Side-chain swaps in a nanobody against ribosomal protein bL25

Target, an L25 domain-containing protein of the large ribosomal subunit (bL25) from Actinomycetota, possibly a single domain: MEERTLAAAKGRSTGSRESRRLVRAGRVPAIVYGGGEESVLLTVDSQEFERFMRTTPPGERVVSLRFDDGTAMTVTTHQVDRHPFRDYVRHVDFLRTSVS

Starting nanobody: QVQLQQSGGGLVQAGGSLRLSCAASGRTFSRYLMGWFRQAPGKEREFVGGIAPVGGATTYADSVRGRFTISRDDAKATVYLQMNSLKPEDTAVYYCATIKTMYRALMGEGADIWGQGTQVTVSS

A model of the two together, with the target as the first chain:
């Protein structure tokens, strides 16, 4: 089976204003932690992430995050926070899986 | 549900070390993300660091990275904050809490159940 990939962009985004701007721009704010490395703030495309969630069974949600500098991380979704009244993801906690 | 009981704290000189403990009741501790927060007088409460359940992955605020270490002992249902190289700026009431997501905690949100707080005072 081919590993799934999401394009990701690293960022220093913090605070409610910037998070809302990212969501309006079709980005999902996220953090990666674990694997003995420092956490990384990032974004992924909302439509790509939703497609990944729809097409990947809960027990199989491993994905490669690929960045513009050519680097990648293998992660799983650890926590997914959805808007309580709208059908969209507000942010995601990713957990590194290839570095334990 | 879970209740959090903090211990440790006190007065320490700059450059010193202190360890805080946060014990949970209710035997569901191993499933929670846990966080440490602090509030200095006249300031807003801020995130210090957090620890994920499985694997013990940690995240720290920039102001404490390299000096503070969070650990957990699931058998004792306890999370610890080891504070080294303490500075007067670290003086605050420290709180442990359950947190909903690491992202929200880093944004200063997402804490659910709080410990009672413990004073840490760092003298110069």
């Amino acid at each position: 089976m081919e590993e799934r990939t999401l394009a990701a962009a690293k960022g220093r985004s913090t605070g409610s204003r910037e998070s809302r701007r990212l969501v309006r721009a079709g980005r999902v704010p996220a953090i990666v932690y674990g694997g003995g490395e420092e956490s990384v703030l990032l974004t992924v495309d909302s439509q790509e992430f939703e497609r990944f969630m729809r097409t990947t069974p809960p027990g199989e949600r491993v994905v490669s995050l690929r960045f513009d500098d050519g680097t990648a991380m293998t992660v799983t979704t650890h926590q997914v926070d959805r808007h309580p009244f709208r059908d969209y993801v507000r942010h995601v906690d990713f957990l590194r899986t290839s570095v334990s | 549900q879970v209740q959090l009981q903090q211990s440790g704290g006190g007065l320490v000189q700059a450059g010193g070390s202190l360890r805080l403990s946060c014990a949970a009741s209710g035997r569901t501790f191993s499933r929670y993300l846990m966080g440490w927060f602090r509030q200095a007088p006249g300031k807003e409460r801020e995130f210090v660091g957090g620890i994920a359940p499985v694997g013990g992955a940690t995240t720290y605020a920039d102001s404490v990275r390299g000096r503070f270490t969070i650990s957990r002992d699931d058998a004792k249902a306890t999370v610890y904050l080891q504070m080294n190289s303490l500075k007067p700026e670290d003086t605050a009431v420290y709180y442990c809490a359950t947190i909903k997501t690491m992202y929200r905690a880093l944004m200063g949100e997402g804490a659910d159940i709080w410990g009672q707080g413990t004073q840490v005072t760092v003298s110069s």

The site spanned target strands carrying P29, A30, I31, Y33, L41, H78, Q79, D81, R90, H91, D93 and L95, a helix bearing S16 and S19, and loops containing R12, T14, G34, E38 and S39. Residues are numbered sequentially along each chain, not by an antibody scheme. All structures and outcomes here are model predictions, plausible but never checked by experiment. Each step was compared with the parent, meaning the best design up to that point.

The first step, M107K in CDR3, was disfavored by the calculation. The methionine had rested against target T14, whereas the lysine variant yielded no reliable bound arrangement. A charge may suit this spot poorly, but there were no dependable contacts to confirm it.

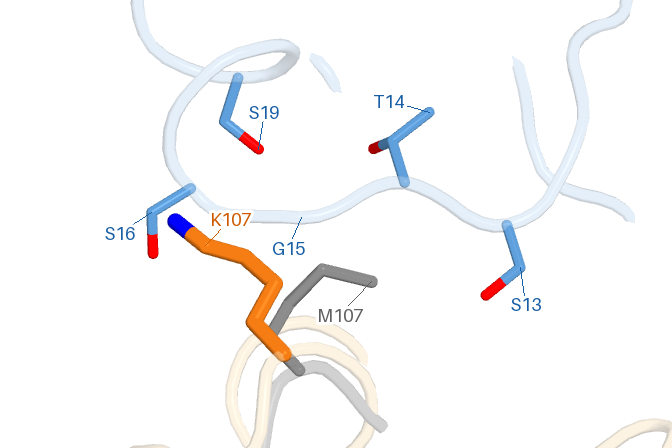
The M107K swap near target T14, G15, S16 and S19, with the old side chain gray, the new one orange and target residues blue. Only one of the repeated predictions is pictured each time, with dashes for its possible hydrogen bonds; the text follows the consensus of the predictions, so the two can differ.

R104E, also in CDR3, was favored and became the parent. The arginine had lain against target H91, close to the like charge of target R90. Glutamate kept the H91 contact and removed that pairing, although it approached the acidic target D81. Relief of repulsion from R90 probably outweighed the new cost.

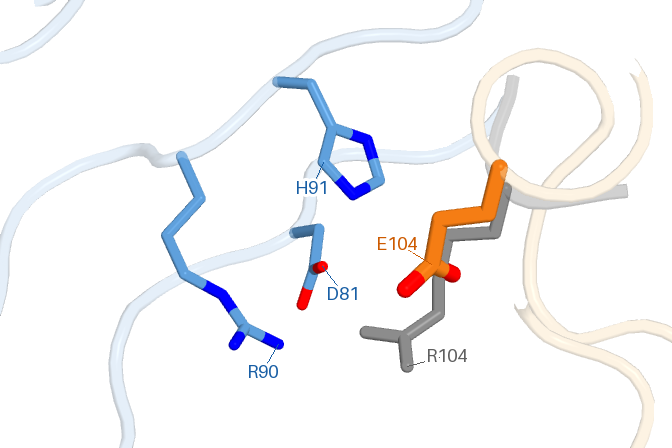
R104E with target D81, R90 and H91.

The calculation disfavored Y103S in CDR3. The tyrosine had touched target P29, A30, I31, L41 and H91 and hydrogen-bonded to S19. Serine kept the backbone bond to target D93 and formed hydrogen bonds to R12, H91 and the P29 backbone, but gave up S19, I31 and L41. Framework R65 also lost its salt bridge to target E38. In this parent, the new bonds apparently did not make up for the losses.

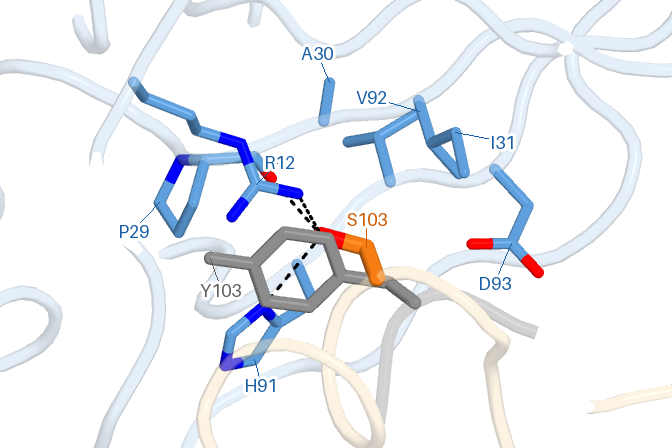
Y103S with target R12, P29, A30, I31, H91 and D93.

L106I in CDR3 made no appreciable difference, and leucine stayed. Isoleucine added target I31 to the existing L41 contact, a similar hydrophobic fit. Binder K100 gained a salt bridge to target D81 but also neared R90, effects that may have offset each other.

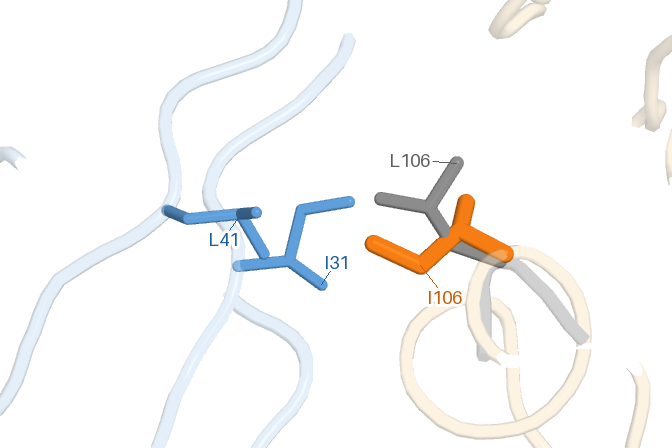
L106I with target I31 and L41.

E104D was neither favored nor disfavored, so glutamate remained. The shorter acid hydrogen-bonded to target H91 instead of lying against it, and was still near D81. Charge seemed to matter more here than length.

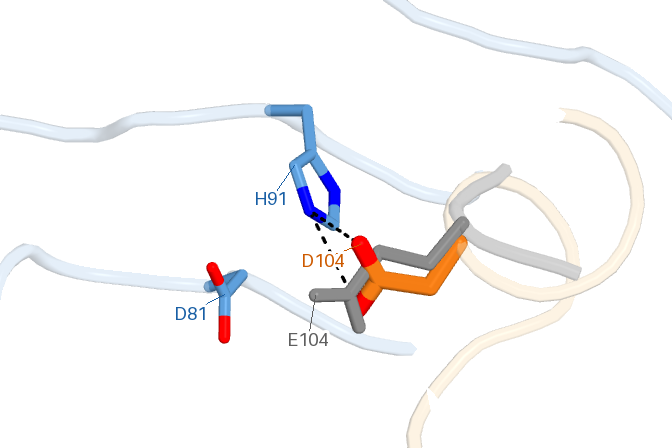
E104D with target D81 and H91.

Next, P53N in CDR2 was favored by the calculation and carried forward. Proline had only grazed target H78, while the asparagine amide hydrogen-bonded to it, and binder V54 settled against the same histidine. This closer engagement probably explains the gain, which came despite the loss of the salt bridge from binder R65 to target E38.

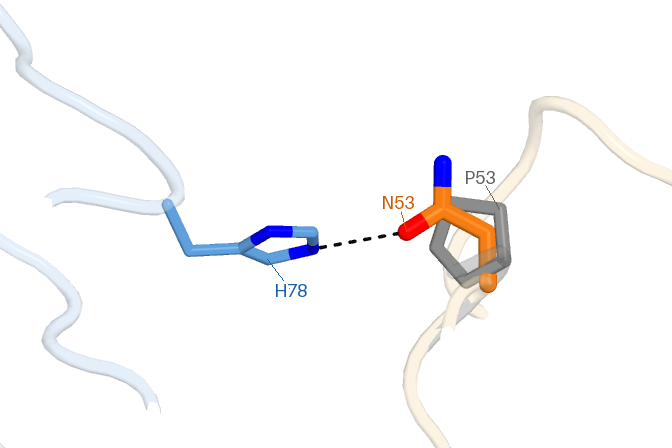
P53N with target H78.

The paired swap L33P/N53D, in CDR1 and CDR2, was disfavored. Binder L33 had lightly touched target Y33, H78, Q79 and D93, and proline retained only a faint contact with Q79. Aspartate preserved the hydrogen bond to H78. Lost contact, a constrained backbone or the added charge could each have contributed, and the two swaps could not be separated.

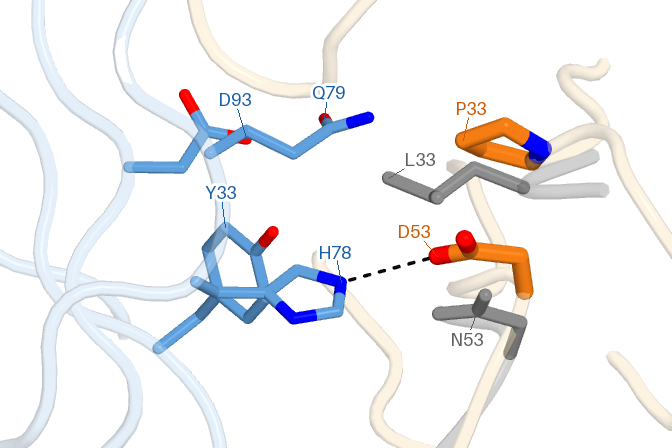
L33P/N53D with target Y33, H78, Q79 and D93.

The calculation strongly disfavored A57Y in CDR2. Alanine had sat against target Y33, whereas the new ring lay against G34 and L95 instead. The position may have too little room for a large side chain.

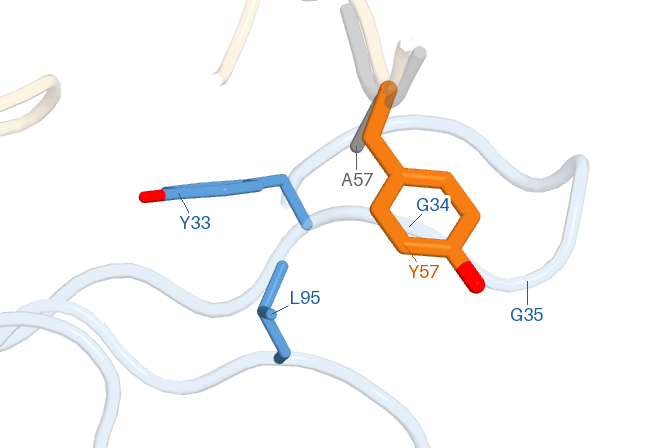
A57Y with target Y33, G34, G35 and L95.

T101V/E104K in CDR3 was also strongly disfavored. Threonine had contacted target Q79 and H91, while valine, lacking the hydroxyl, met D81 instead. Lysine kept the H91 contact but returned a positive charge to the vicinity of target R90. That repulsion fits the earlier result with arginine, although the share due to each swap is unknown.

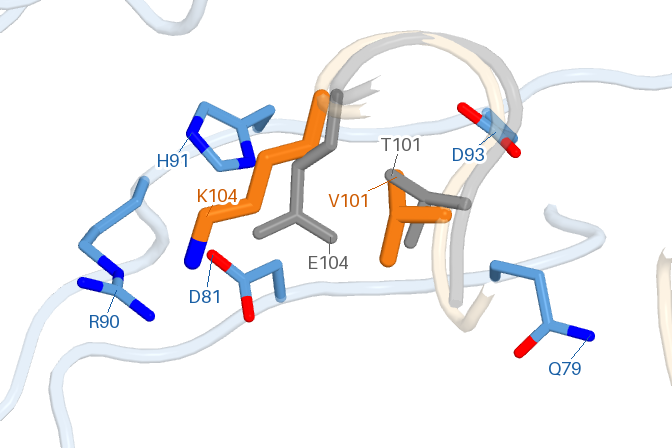
T101V/E104K with target Q79, D81, R90, H91 and D93.

L33F was disfavored by the calculation. Phenylalanine pressed more firmly on target H78 and Q79 than leucine had, but binder N53 and V54 both lost their hold on H78. The ring seems to have gained its contacts at the expense of CDR2.

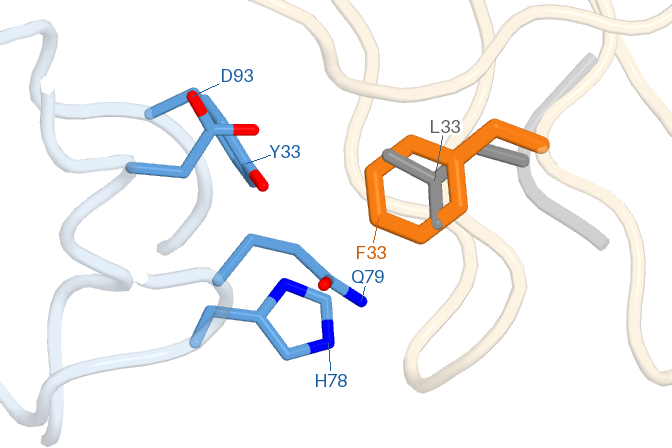
Binder L33F with target Y33, H78, Q79 and D93.

The calculation likewise disfavored L33A. Alanine made no consistent contact with the target, and the return of the salt bridge from binder R65 to target E38 did not compensate. Leucine's light contacts, or its support of neighboring loops, apparently had value.

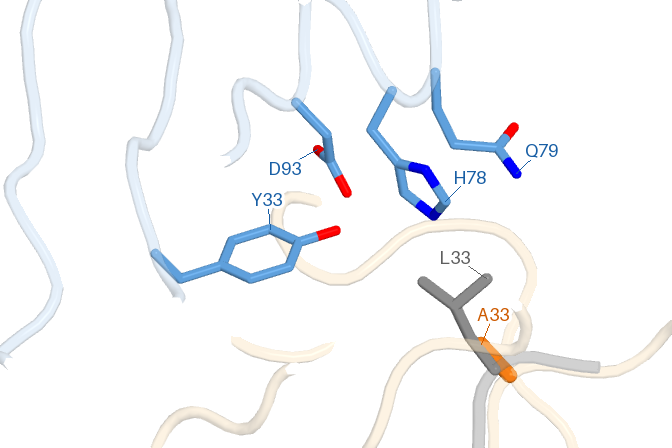
Binder L33A with target Y33, H78, Q79 and D93.

A57V was disfavored by a wide margin. Valine kept alanine's contact with target Y33 and added G34 and L95, so lost contacts do not explain the result. Since tyrosine had reached the same two residues, crowding there is a reasonable inference.

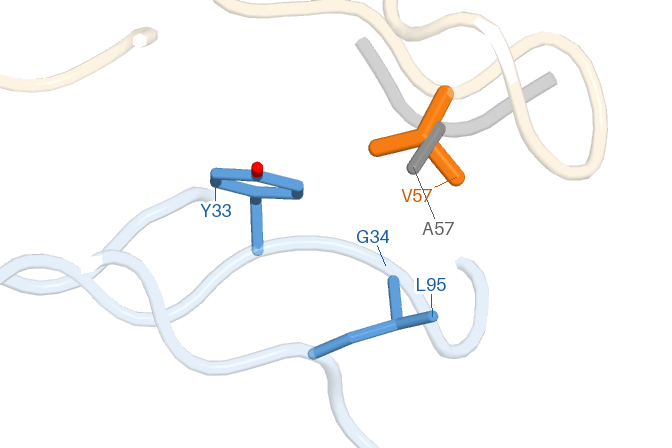
A57V with target Y33, G34 and L95.

Y103S/L106V was favored and became the new parent. In place of the tyrosine ring, serine hydrogen-bonded to target R12, H91 and the backbones of P29 and A30, bonded through its own backbone to R12 and D93, and fitted against A30, I31 and H91. Valine only brushed target R12, T14, I31 and L41, where leucine had rested on L41. Binder L33 moved against target Q79, while binder M107 and E109 lost contacts with target G15 and S16, respectively.

Y103S alone had been disfavored, so the smaller neighbor may have let serine settle into a fuller hydrogen-bond network. However, L106V was never tried alone, and the parent had acquired N53 in the meantime, so neither swap can take sole credit.

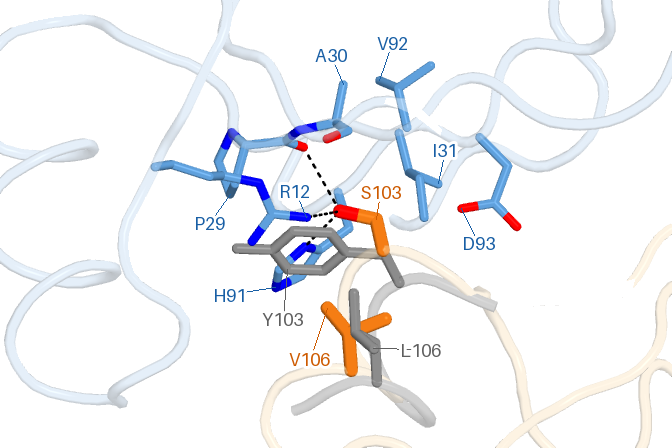
Y103S/L106V with target R12, P29, A30, I31, H91 and D93.

The calculation disfavored L33I. Both isomers lay against target Q79, so the contacts offer no explanation. Branching nearer the backbone may fit less well.

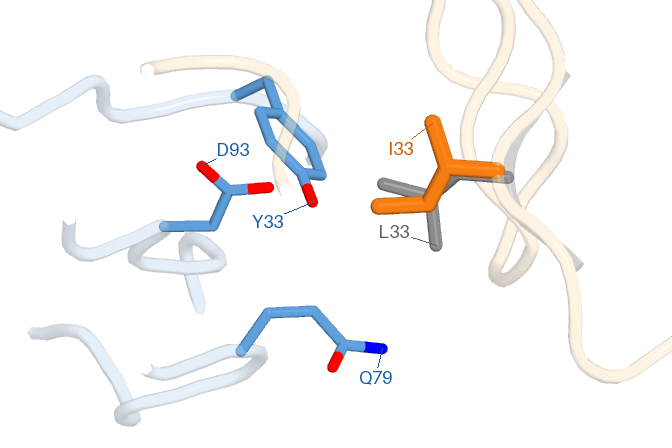
Binder L33I with target Y33, Q79 and D93.

M102L in CDR3 left the outcome essentially unchanged, and methionine was retained. Both residues nestled against target I31 and Y33 and made the backbone hydrogen bond to D93, suggesting that either hydrophobic side chain could serve.

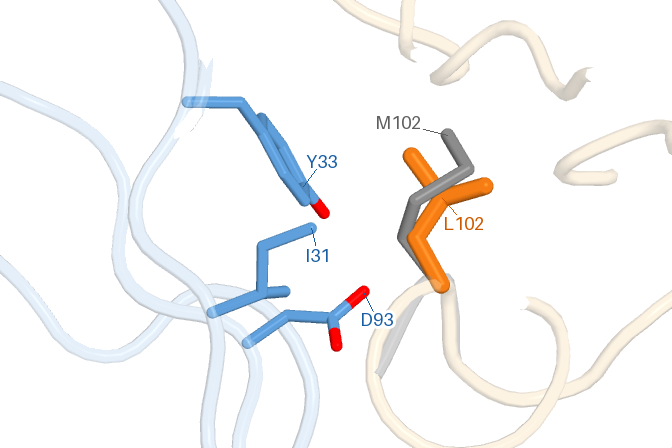
M102L with target I31, Y33 and D93.

The calculation was indifferent to T59I in CDR2, which was not adopted. Threonine had touched target S39, whereas the more hydrophobic isoleucine met target Y33, and binder M102 lost its contact with target I31. These changes appeared roughly to cancel.

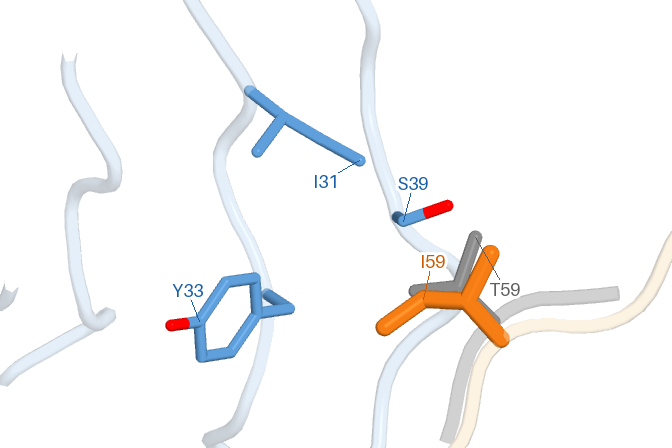
T59I with target I31, Y33 and S39.

L33R was strongly disfavored. Arginine still touched target Q79, but binder N53 lost its hydrogen bond to target H78, and binder V54 and T59 left target L95 and S39, respectively. Like phenylalanine, the long, charged side chain seemed to dislodge CDR2.

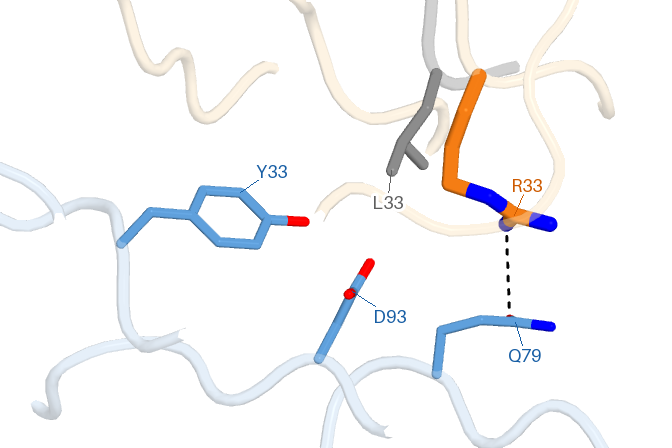
Binder L33R with target Y33, Q79 and D93.

The best design overall carried P53N/Y103S/R104E/L106V. It was strongly favored over the starting nanobody, and its interface was predicted with confidence.

Final nanobody: QVQLQQSGGGLVQAGGSLRLSCAASGRTFSRYLMGWFRQAPGKEREFVGGIANVGGATTYADSVRGRFTISRDDAKATVYLQMNSLKPEDTAVYYCATIKTMSEAVMGEGADIWGQGTQVTVSS

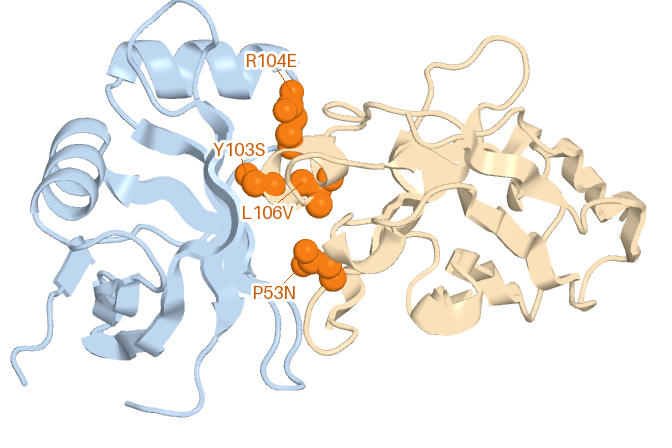
The final complex, with the target pale blue, the binder pale orange and side chains that differ from the start shown as orange spheres.

Taken together, the predictions favored an interface centered on CDR3. Binder T101 lay against target Q79, H91 and D93, and position 102 accepted methionine or leucine against target I31 and Y33, with its backbone bonded to D93. Serine at binder 103 supplied hydrogen bonds around target R12, P29, A30 and H91, but was favored only in the design that also had V106 and N53. Binder 104 preferred an acid, and in the final model E104 formed a salt bridge with target R90 despite the nearby D81. Outside CDR3, the predictions favored a hydrogen-bonding asparagine at binder 53 facing target H78, a small alanine at binder 57 against target Y33, and leucine at binder 33 beside target Q79. They argued against a positive charge at binder 104, lysine in place of M107 next to target T14, added bulk at binder 57, and every replacement tried for binder L33, especially arginine.